Fitting a nanobody to a bacterial nucleoside phosphorylase

A surface that mixes greasy side chains with charged ones poses a chemical problem: a binder must cover the nonpolar parts without stripping water from polar groups and leaving them unpaired. The site considered here, on the pyrimidine/purine nucleoside phosphorylase from Yersiniaceae, was such a surface, formed by strands and neighbouring loops. Every structure and effect on binding below came from computation, so each is a presumably reasonable guess that was not measured.

The target sequence: MLKVNEYFAGKVKSIGFDSSSIGLTSVGVMEEGEYTFSSAQPEEMTVITGALKVLLPGAPDWQVFMPSEKFFVPGHSEFNLLYAVI

The starting nanobody: QVQLVESGGGSVQAGGSLRLSCAASGYLSNLDLVAWFRQAPGKGDERVAVITIDTGRANYADSVKGRFTISQDNAKNTVYLQMNSLKPEDTALYYCASLKFNMGGSPEINWGQGTQVTVSS

A model of the two together, with the target as the first chain:
């Protein structure tokens, strides 16, 4: 079943679903900007377009991720990110 | 404000190679990404390669994978595009751009003016 979510006053939107091949997942879009996301469950995030600069929990510094690159977010955590399109 | 100057363009026969340079007026380490774009006559812009400055990781357009390589020399504050196995369809104005993320503001994007590459059959 598709589940639509909206965050940050409409600046971030996602469609969540349960995939038989990869489990509970979502596809999201966001405006360029900065965000503090929280996650209740462990997540793997894949960048599809643009670029993300991310400060992960416990990381010593920010990391930049380009399309096709992935990063892991632990459960019960917050992380900061910046999104831009080049 | 960083300025970017491209060089290394020229004419070459199909199958040949060229190396483009994108020299930055400041430290590359102050930038997050540098990208190469090209614009062929009568076509829109195409992003051909991107490098993440802090890691050196590269990302390529499908049209150039296996033929082009983006790299950086931090000591010279220069990003390169090595172009091998060139085809006539690679003919374009090639230009670089830089991106720097800013906390609390819009990202800073700077563009070079470009260098012409012409590939003849």
């Amino acid at each position: 079943m598709l589940k639509v979510n909206e965050y940050f006053a409409g600046k971030v939107k996602s469609i969540g679903f349960d995939s038989s091949s990869i489990g509970l997942t979502s596809v999201g879009v966001m405006e360029e900007g900065e965000y503090t996301f929280s996650s209740a469950q462990p997540e793997e995030m894949t960048v599809i377009t643009g670029a993300l600069k991310v400060l992960l929990p416990g990381a010593p510094d920010w990391q930049v991720f380009m399309p096709s690159e992935k990063f892991f977010v632990p459960g019960h955590s917050e992380f900061n990110l910046l999104y831009a399109v080049i | 404000q960083v300025q970017l100057v491209e060089s290394g363009g020229g004419s070459v026969q199909a199958g040949g190679s060229l190396r483009l340079s994108c020299a930055a007026s400041g430290y590359l380490s102050n930038l997050d990404l540098v990208a190469w774009f090209r614009q062929a006559p009568g076509k829109g812009d195409e992003r051909v390669a991107v490098i993440t400055i802090d890691t050196g990781r590269a990302n390529y357009a499908d049209s150039v994978k296996g033929r082009f390589t983006i790299s950086q020399d931090n000591a010279k504050n220069t990003v390169y595009l090595q172009m091998n196995s060139l085809k006539p369809e690679d003919t374009a104005l090639y230009y670089c751009a830089s991106l720097k993320f800013n906390m609390g503001g819009s990202p800073e994007i700077n563009w070079g003016q470009g260098t012409q590459v012409t590939v003849s059959s």

Numbering runs sequentially along each chain and follows no antibody scheme. In the starting model, the nanobody's CDR1 loop met the target's Lys53, Val64 and Met66, while CDR2 followed the stretch from Val64 to Glu69. CDR3 covered target residues around Leu82 and Ala84, and the framework reached the target's terminal Ile86. Each variant carried substitutions in the nanobody and was compared with the incumbent, the best design up to that point.

The first variant changed Ala58 to Pro in CDR2 and Phe101 to Tyr in CDR3. Ala58 had only grazed the target's Met66, whereas Phe101 lay against its Ala51, Lys53, Leu82, Tyr83 and Ala84. The variant ranked worse. Tyr101 hydrogen-bonded to the Ala51 backbone but lost Tyr83, and Pro58 made no lasting contact. A hydroxyl may have been costly in this largely nonpolar patch, or proline may have strained CDR2.

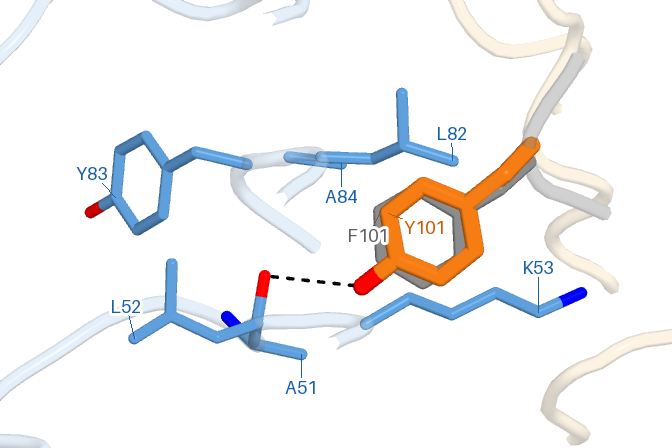
Phe101 to Tyr beside the target's Ala51, Lys53 and Leu82, with the old side chain gray, the new one orange and target residues blue. Each close-up shows one of several predicted models, with close polar atoms joined by dashes; only those that persist from model to model count as bonds in the text.

Next came Arg57 to Lys in CDR2 and Asn102 to Ile in CDR3. Arg57 had formed a salt bridge with the target's Glu69 and a hydrogen bond to its Val64 backbone, while Asn102 brushed its Glu34 and Leu82. The pair was predicted to be harmless, though not enough to displace the incumbent. Lys57 kept only the salt bridge and Ile102 had no regular partner, suggesting that the backbone bond was dispensable.

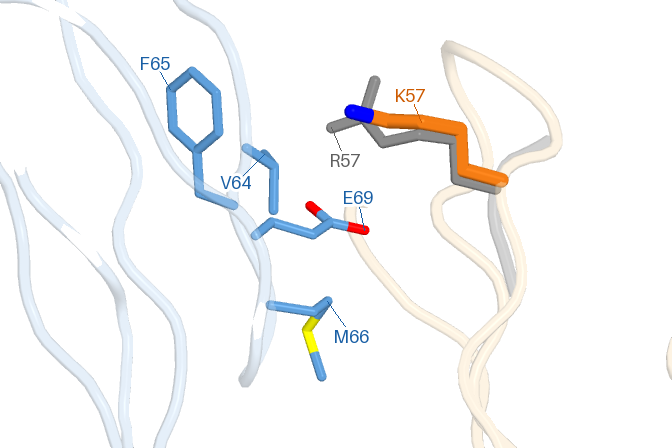
Arg57 to Lys, with the target's Val64, Met66 and Glu69.

Leu33 to Ile in CDR1 was combined with Asp54 to Arg in CDR2. The leucine had rested on the target's Val64 and Met66, and the aspartate had skimmed its Trp62. The modelled interaction stayed about as strong, and neither change was kept. Ile33 preserved both nonpolar contacts. Arg54 came near the target's Lys53, but any repulsion between the positive charges seemed small.

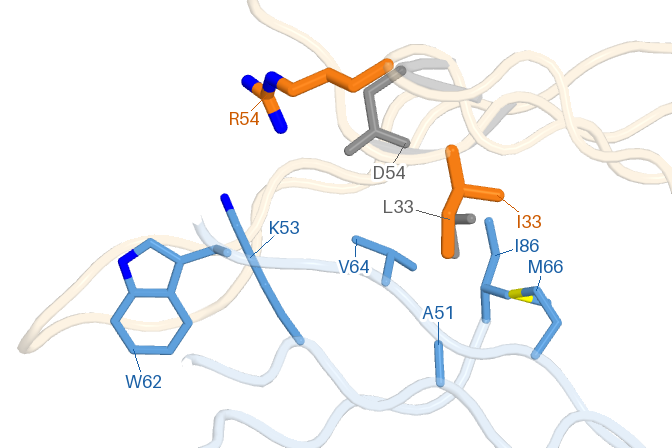
Leu33 to Ile and Asp54 to Arg, with the target's Lys53, Trp62, Val64 and Met66.

Another variant shortened two nonpolar side chains, Leu33 to Val and Phe101 to Leu, the first over the target's Val64 and Met66 and the second in the patch around its Leu82. It ranked about level, so the incumbent stayed. Val33 retained only Met66. Leu101 still touched Lys53, Leu82 and Ala84, and its backbone hydrogen-bonded to Lys53, while the nanobody's Leu99 reached Ala84. An aromatic ring was apparently not essential at 101.

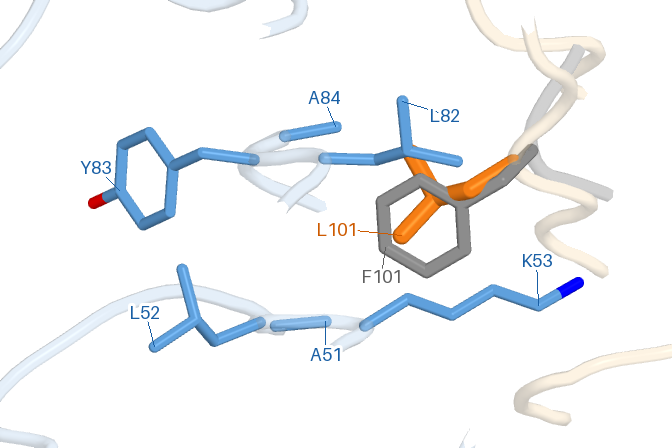
Phe101 to Leu, with the target's Lys53, Leu82 and Ala84.

Asp32 to Glu in CDR1 was then tried with Asp54 to Arg. Asp32 had touched the target's Val64 and formed a salt bridge with its Lys53, and Asp54 lay at the edge of its Trp62. This was a poorer predicted binder. Glu32 kept the bridge but left Val64, Arg54 engaged nothing consistently, and the nanobody's Thr52, Phe101 and Met103 all shed contacts. Since Arg54 had been tolerated before, the longer acid was the likelier cause, perhaps by shifting the fit around Lys53.

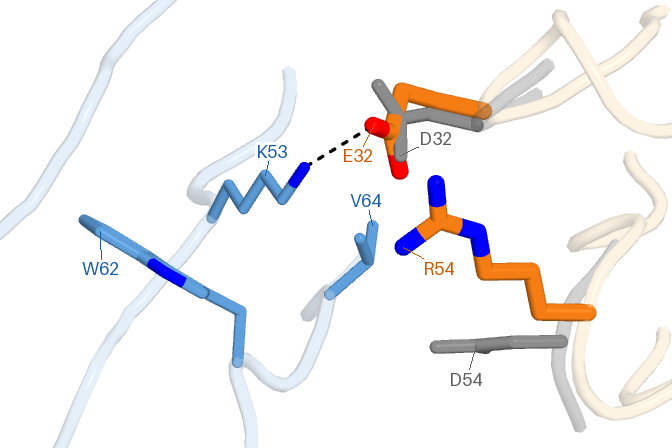
Asp32 to Glu and Asp54 to Arg, with the target's Lys53, Trp62 and Val64.

Thr52 in CDR2 had leaned on the target's Val64, while Ser106 in CDR3 had no stable partner. Changing Thr52 to Val and Ser106 to Leu left the ranking essentially unchanged, and the incumbent remained. Val52 touched Met66 as well as Val64, and Leu106 stayed clear of the target. The extra nonpolar contact brought no evident benefit.

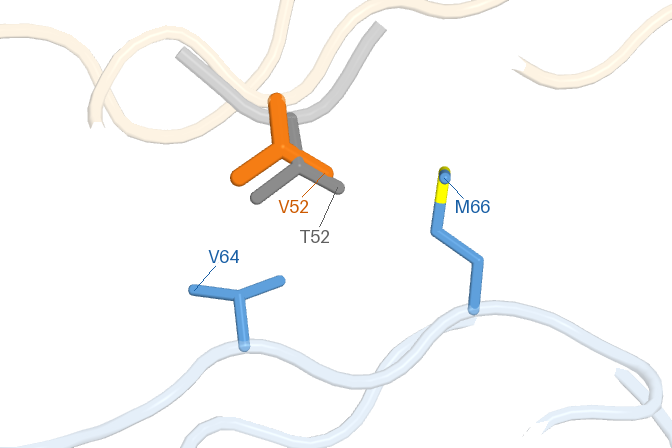
Thr52 to Val, with the target's Val64 and Met66.

Thr52 to Asn, beside the target's Val64, was paired with Phe101 to Pro, in the patch around its Leu82. The combination was predicted to be very harmful. The nanobody could no longer be placed reliably, so there were no new contacts to interpret. Proline restricts the backbone and cannot reach as far as phenylalanine, which made it the more plausible cause, although Asn52 could have contributed.

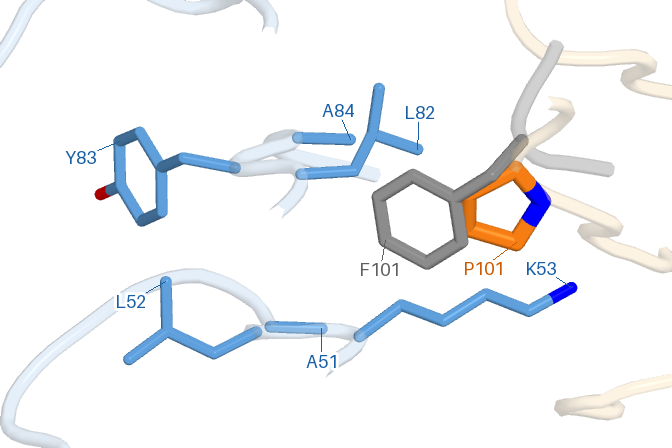
Phe101 to Pro, with the target's Ala51, Lys53, Leu82 and Ala84.

The following variant took Asp54 to Glu in CDR2 and Leu99 to Gln in CDR3. Asp54 had marginal contact with the target's Trp62, and Leu99 sat against its Ile86. The variant ranked far worse, with no trustworthy arrangement of the complex. A polar amide may have been unwelcome beside Ile86 or may have unsettled the base of CDR3, but its effect was not separated from that of Glu54.

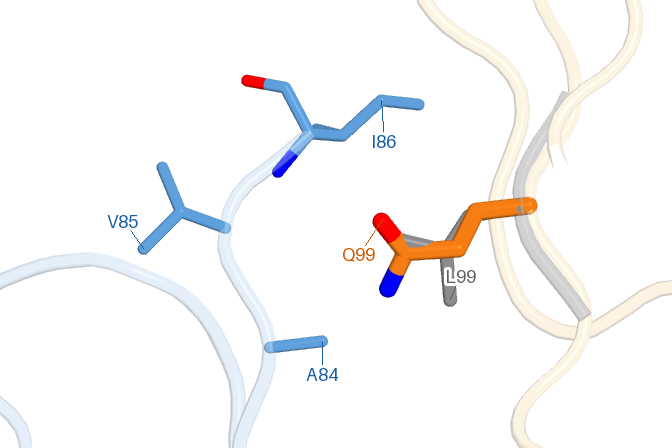
Leu99 to Gln, with the target's Ala84, Val85 and Ile86.

Thr52 to Asp came with Met103 to Gln in CDR3. The threonine had contacted the target's Val64, and the methionine its Trp62 and Leu82. The modelled interaction got stronger, and this variant became the incumbent. Asp52 touched Met66, Gln103 kept only Trp62, and the nanobody's Leu99 gained Ala84. These contacts did not explain the gain. Polar side chains may have suited partly exposed positions, but neither substitution could be credited alone.

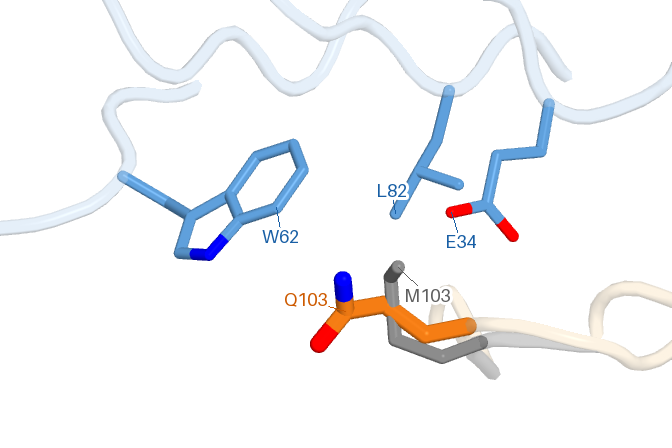
Met103 to Gln, with the target's Glu34, Trp62 and Leu82.

On that background, CDR3 received Ser106 to Leu and Ile109 to His. Ser106 lacked a consistent contact, and Ile109 only just reached the target's Val85. The result was a better predicted binder and the new incumbent. His109 hydrogen-bonded to the target's Glu32, which the nanobody's Pro107 now touched and Leu106 grazed. Around the target's Ile86, the nanobody's Arg47 settled closer as Phe37 and Leu99 withdrew. Giving Glu32 a hydrogen-bond donor was a plausible source of the gain, especially as Leu106 had shown no benefit in its earlier pairing.

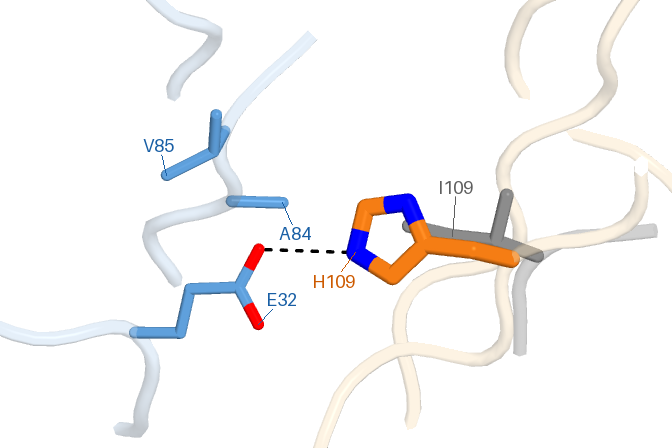
Ile109 to His, with the target's Glu32, Ala84 and Val85.

Asn59 to Glu in CDR2 and Leu106 to Ile followed. Asn59 had lain against the target's Met66 and hydrogen-bonded to its Pro67 backbone, while Leu106 brushed its Glu32. The variant ranked worse. Glu59 kept Met66, but lost the hydrogen bond and brought a negative charge near the target's Glu69, either of which could have hurt. Ile106 also slipped out of contact.

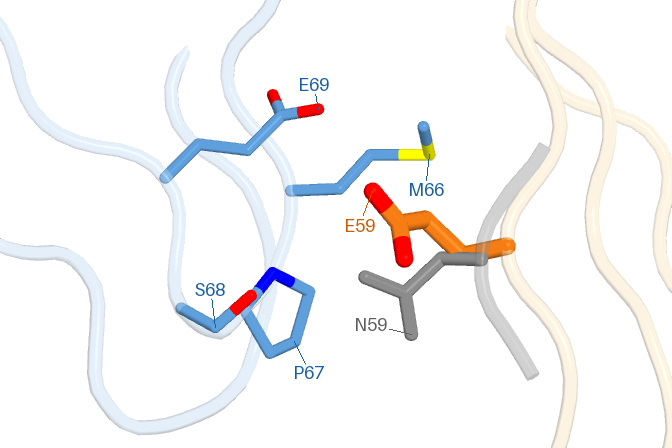
Asn59 to Glu, with the target's Met66, Pro67 and Glu69.

Gln103 to Arg and His109 to Tyr replaced a contact with the target's Trp62 and a hydrogen-bond partner for its Glu32. They were predicted to be harmless but were not retained. Arg103 added Leu82 and a salt bridge with the target's Glu34. Tyr109 kept the bond to Glu32 and added bonds to the backbone of Val85 and Ile86. The richer network did not raise the ranking, perhaps because exposed polar groups were already well served by water.

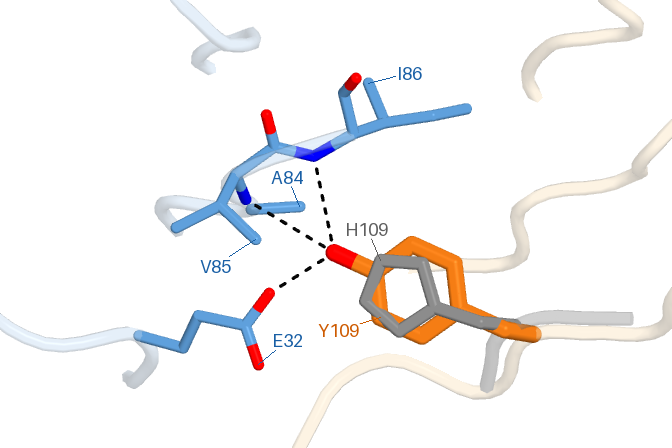
His109 to Tyr, with the target's Glu32, Val85 and Ile86.

Leu33 to Val was revisited alongside Asp52 to Tyr. Both old residues faced the target's Val64 and Met66, the leucine closely and the aspartate loosely. The modelled interaction got much weaker. Val33 kept only Met66, while Tyr52 spread over Val64, Met66 and Glu69 and hydrogen-bonded to the last two. Meanwhile the nanobody's Arg57 lost Met66, and Asn59 lost its bond to Pro67. With Val33 tolerated earlier, the likelier explanation was that the large ring displaced its CDR2 neighbours.

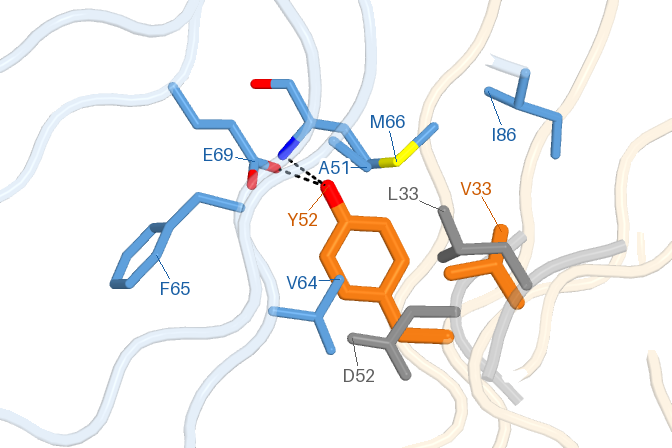
Asp52 to Tyr and Leu33 to Val, with the target's Val64, Met66 and Glu69.

In CDR3, Asn102 to Ile and Gln103 to Leu altered a residue that grazed the target's Leu82 and one that rested on its Trp62. The variant was about as good a predicted binder as the incumbent, which stayed. Ile102 remained marginal, and Leu103 touched both Trp62 and Leu82. Position 103 thus appeared to accept nonpolar as well as polar side chains.

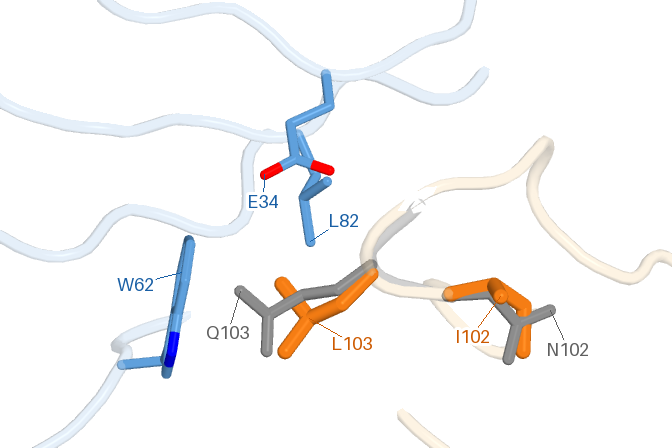
Gln103 to Leu and Asn102 to Ile, with the target's Glu34, Trp62 and Leu82.

Asp52 to Met and Asn59 to Ser both fell in CDR2. Asp52 had lightly touched the target's Val64 and Met66, and Asn59 had contacted its Met66 and bonded to its Pro67 backbone. Together they were predicted to be harmful. Met52 lay along Val64, Phe65 and Met66, but Ser59 lacked the Pro67 bond, and the nanobody's Arg57 left Met66. Bulk at 52, the shorter reach of serine, or both could have been responsible.

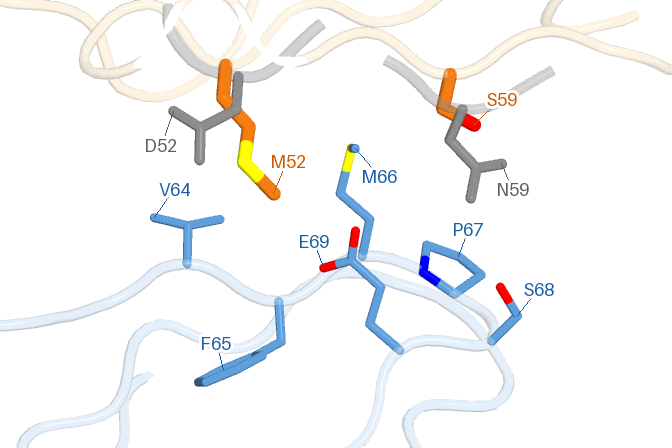
Asp52 to Met and Asn59 to Ser, with the target's Val64, Phe65, Met66 and Pro67.

Arg57 to Ser was tested with Leu99 to Val. The arginine had engaged the target's Val64 backbone, Met66 and Glu69, and the leucine its Ala84. The ranking hardly moved, and the incumbent held. Ser57 merely skimmed Met66, while Val99 and the nanobody's Phe37 touched the target's Ile86. Even the Glu69 salt bridge seemed expendable, unless the contacts with Ile86 made up for it.

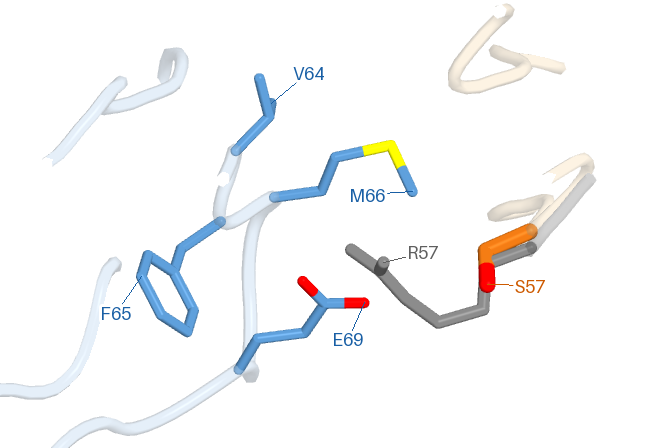
Arg57 to Ser, with the target's Val64, Met66 and Glu69.

Leu33 to Ile returned, this time with Gly104 to Leu in CDR3. Leu33 covered the target's Val64 and Met66, and the backbone of Gly104 hydrogen-bonded to its Glu34. This was a far poorer predicted binder. Ile33 kept its contacts, but Leu104 lost the bond and scarcely reached Glu34, while the nanobody's Arg57 and Asn59 came off Met66. Because Ile33 had been accepted before, the loop probably needed glycine's small size or backbone freedom.

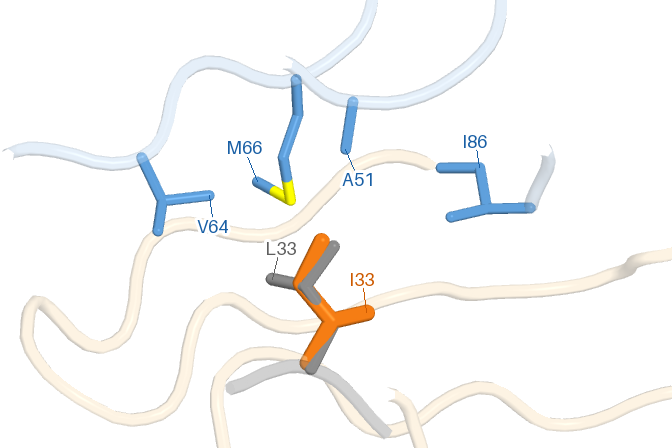
Leu33 to Ile, with the target's Val64 and Met66.

Leu99 to Trp and His109 to Tyr placed larger rings where the old residues had touched the target's Ala84 and bonded to its Glu32. The modelled interaction was little changed, and the pair was set aside. Trp99 lay against the target's Ile86 and hydrogen-bonded to its Val85 backbone, and Tyr109 maintained the Glu32 bond. There was apparently room for bulk here, though the nanobody's Arg57 and Asn59 lost Met66, which may have offset any gain.

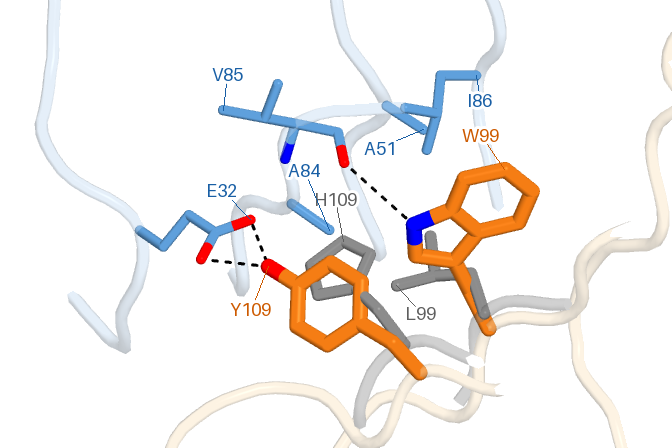
Leu99 to Trp and His109 to Tyr, with the target's Glu32, Ala84, Val85 and Ile86.

Asn59 to Asp was combined with Leu106 to Gly. The asparagine had met the target's Met66 and Pro67 backbone, and the leucine had lightly touched its Glu32. The variant ranked worse, with neither new residue holding a contact. Aspartate is shaped like asparagine but cannot normally donate a hydrogen bond, so losing the Pro67 bond was a likely reason. Glycine may also have loosened CDR3.

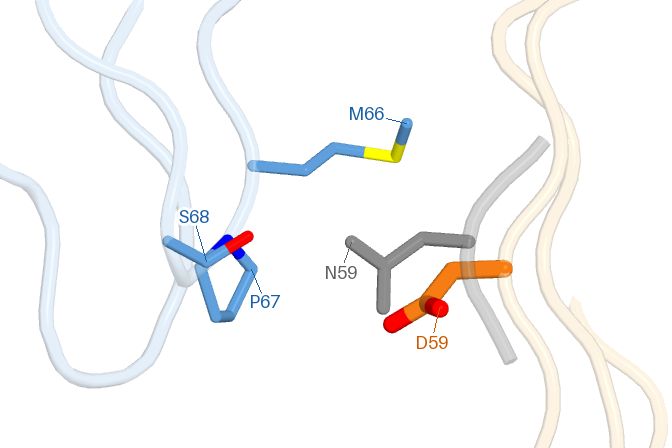
Asn59 to Asp, with the target's Met66, Pro67 and Ser68.

The best design overall therefore carried Thr52 to Asp, Met103 to Gln, Ser106 to Leu and Ile109 to His. It ranked far better than the starting nanobody, although its predicted interface was only moderately certain.

Its sequence: QVQLVESGGGSVQAGGSLRLSCAASGYLSNLDLVAWFRQAPGKGDERVAVIDIDTGRANYADSVKGRFTISQDNAKNTVYLQMNSLKPEDTALYYCASLKFNQGGLPEHNWGQGTQVTVSS

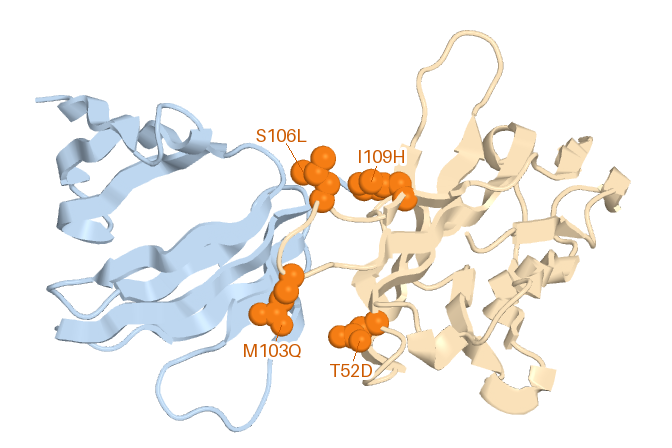
The whole final complex, with the target pale blue, the nanobody pale orange and the side chains that differ from the start as orange spheres.

For this target, the predictions favored a nonpolar centre bordered by well-placed polar groups, with the caution that every substitution was judged in a pair. The nanobody's position 101 suited phenylalanine or leucine against the target's Lys53, Leu82 and Ala84. Position 33 suited an aliphatic side chain that, with Val50, covered the target's Met66, and position 99 accepted nonpolar residues of quite different sizes near the target's Ala84 and Ile86. Around these, the favored nanobody residues were Asp32 for the target's Lys53, Asn59 for its Pro67 backbone, Gly104 for its Glu34, and a donor such as histidine or tyrosine at 109 for its Glu32. The framework's Arg47, never varied, held the Ile86 backbone. Positions 57, 102 and 103 were permissive.

The predictions argued against bulk at the nanobody's positions 52 and 104, a longer acid at 32, acids or serine at 59, glutamine at 99, and proline or possibly tyrosine at 101. They favored preserving the fit of neighbouring residues over simply adding contacts.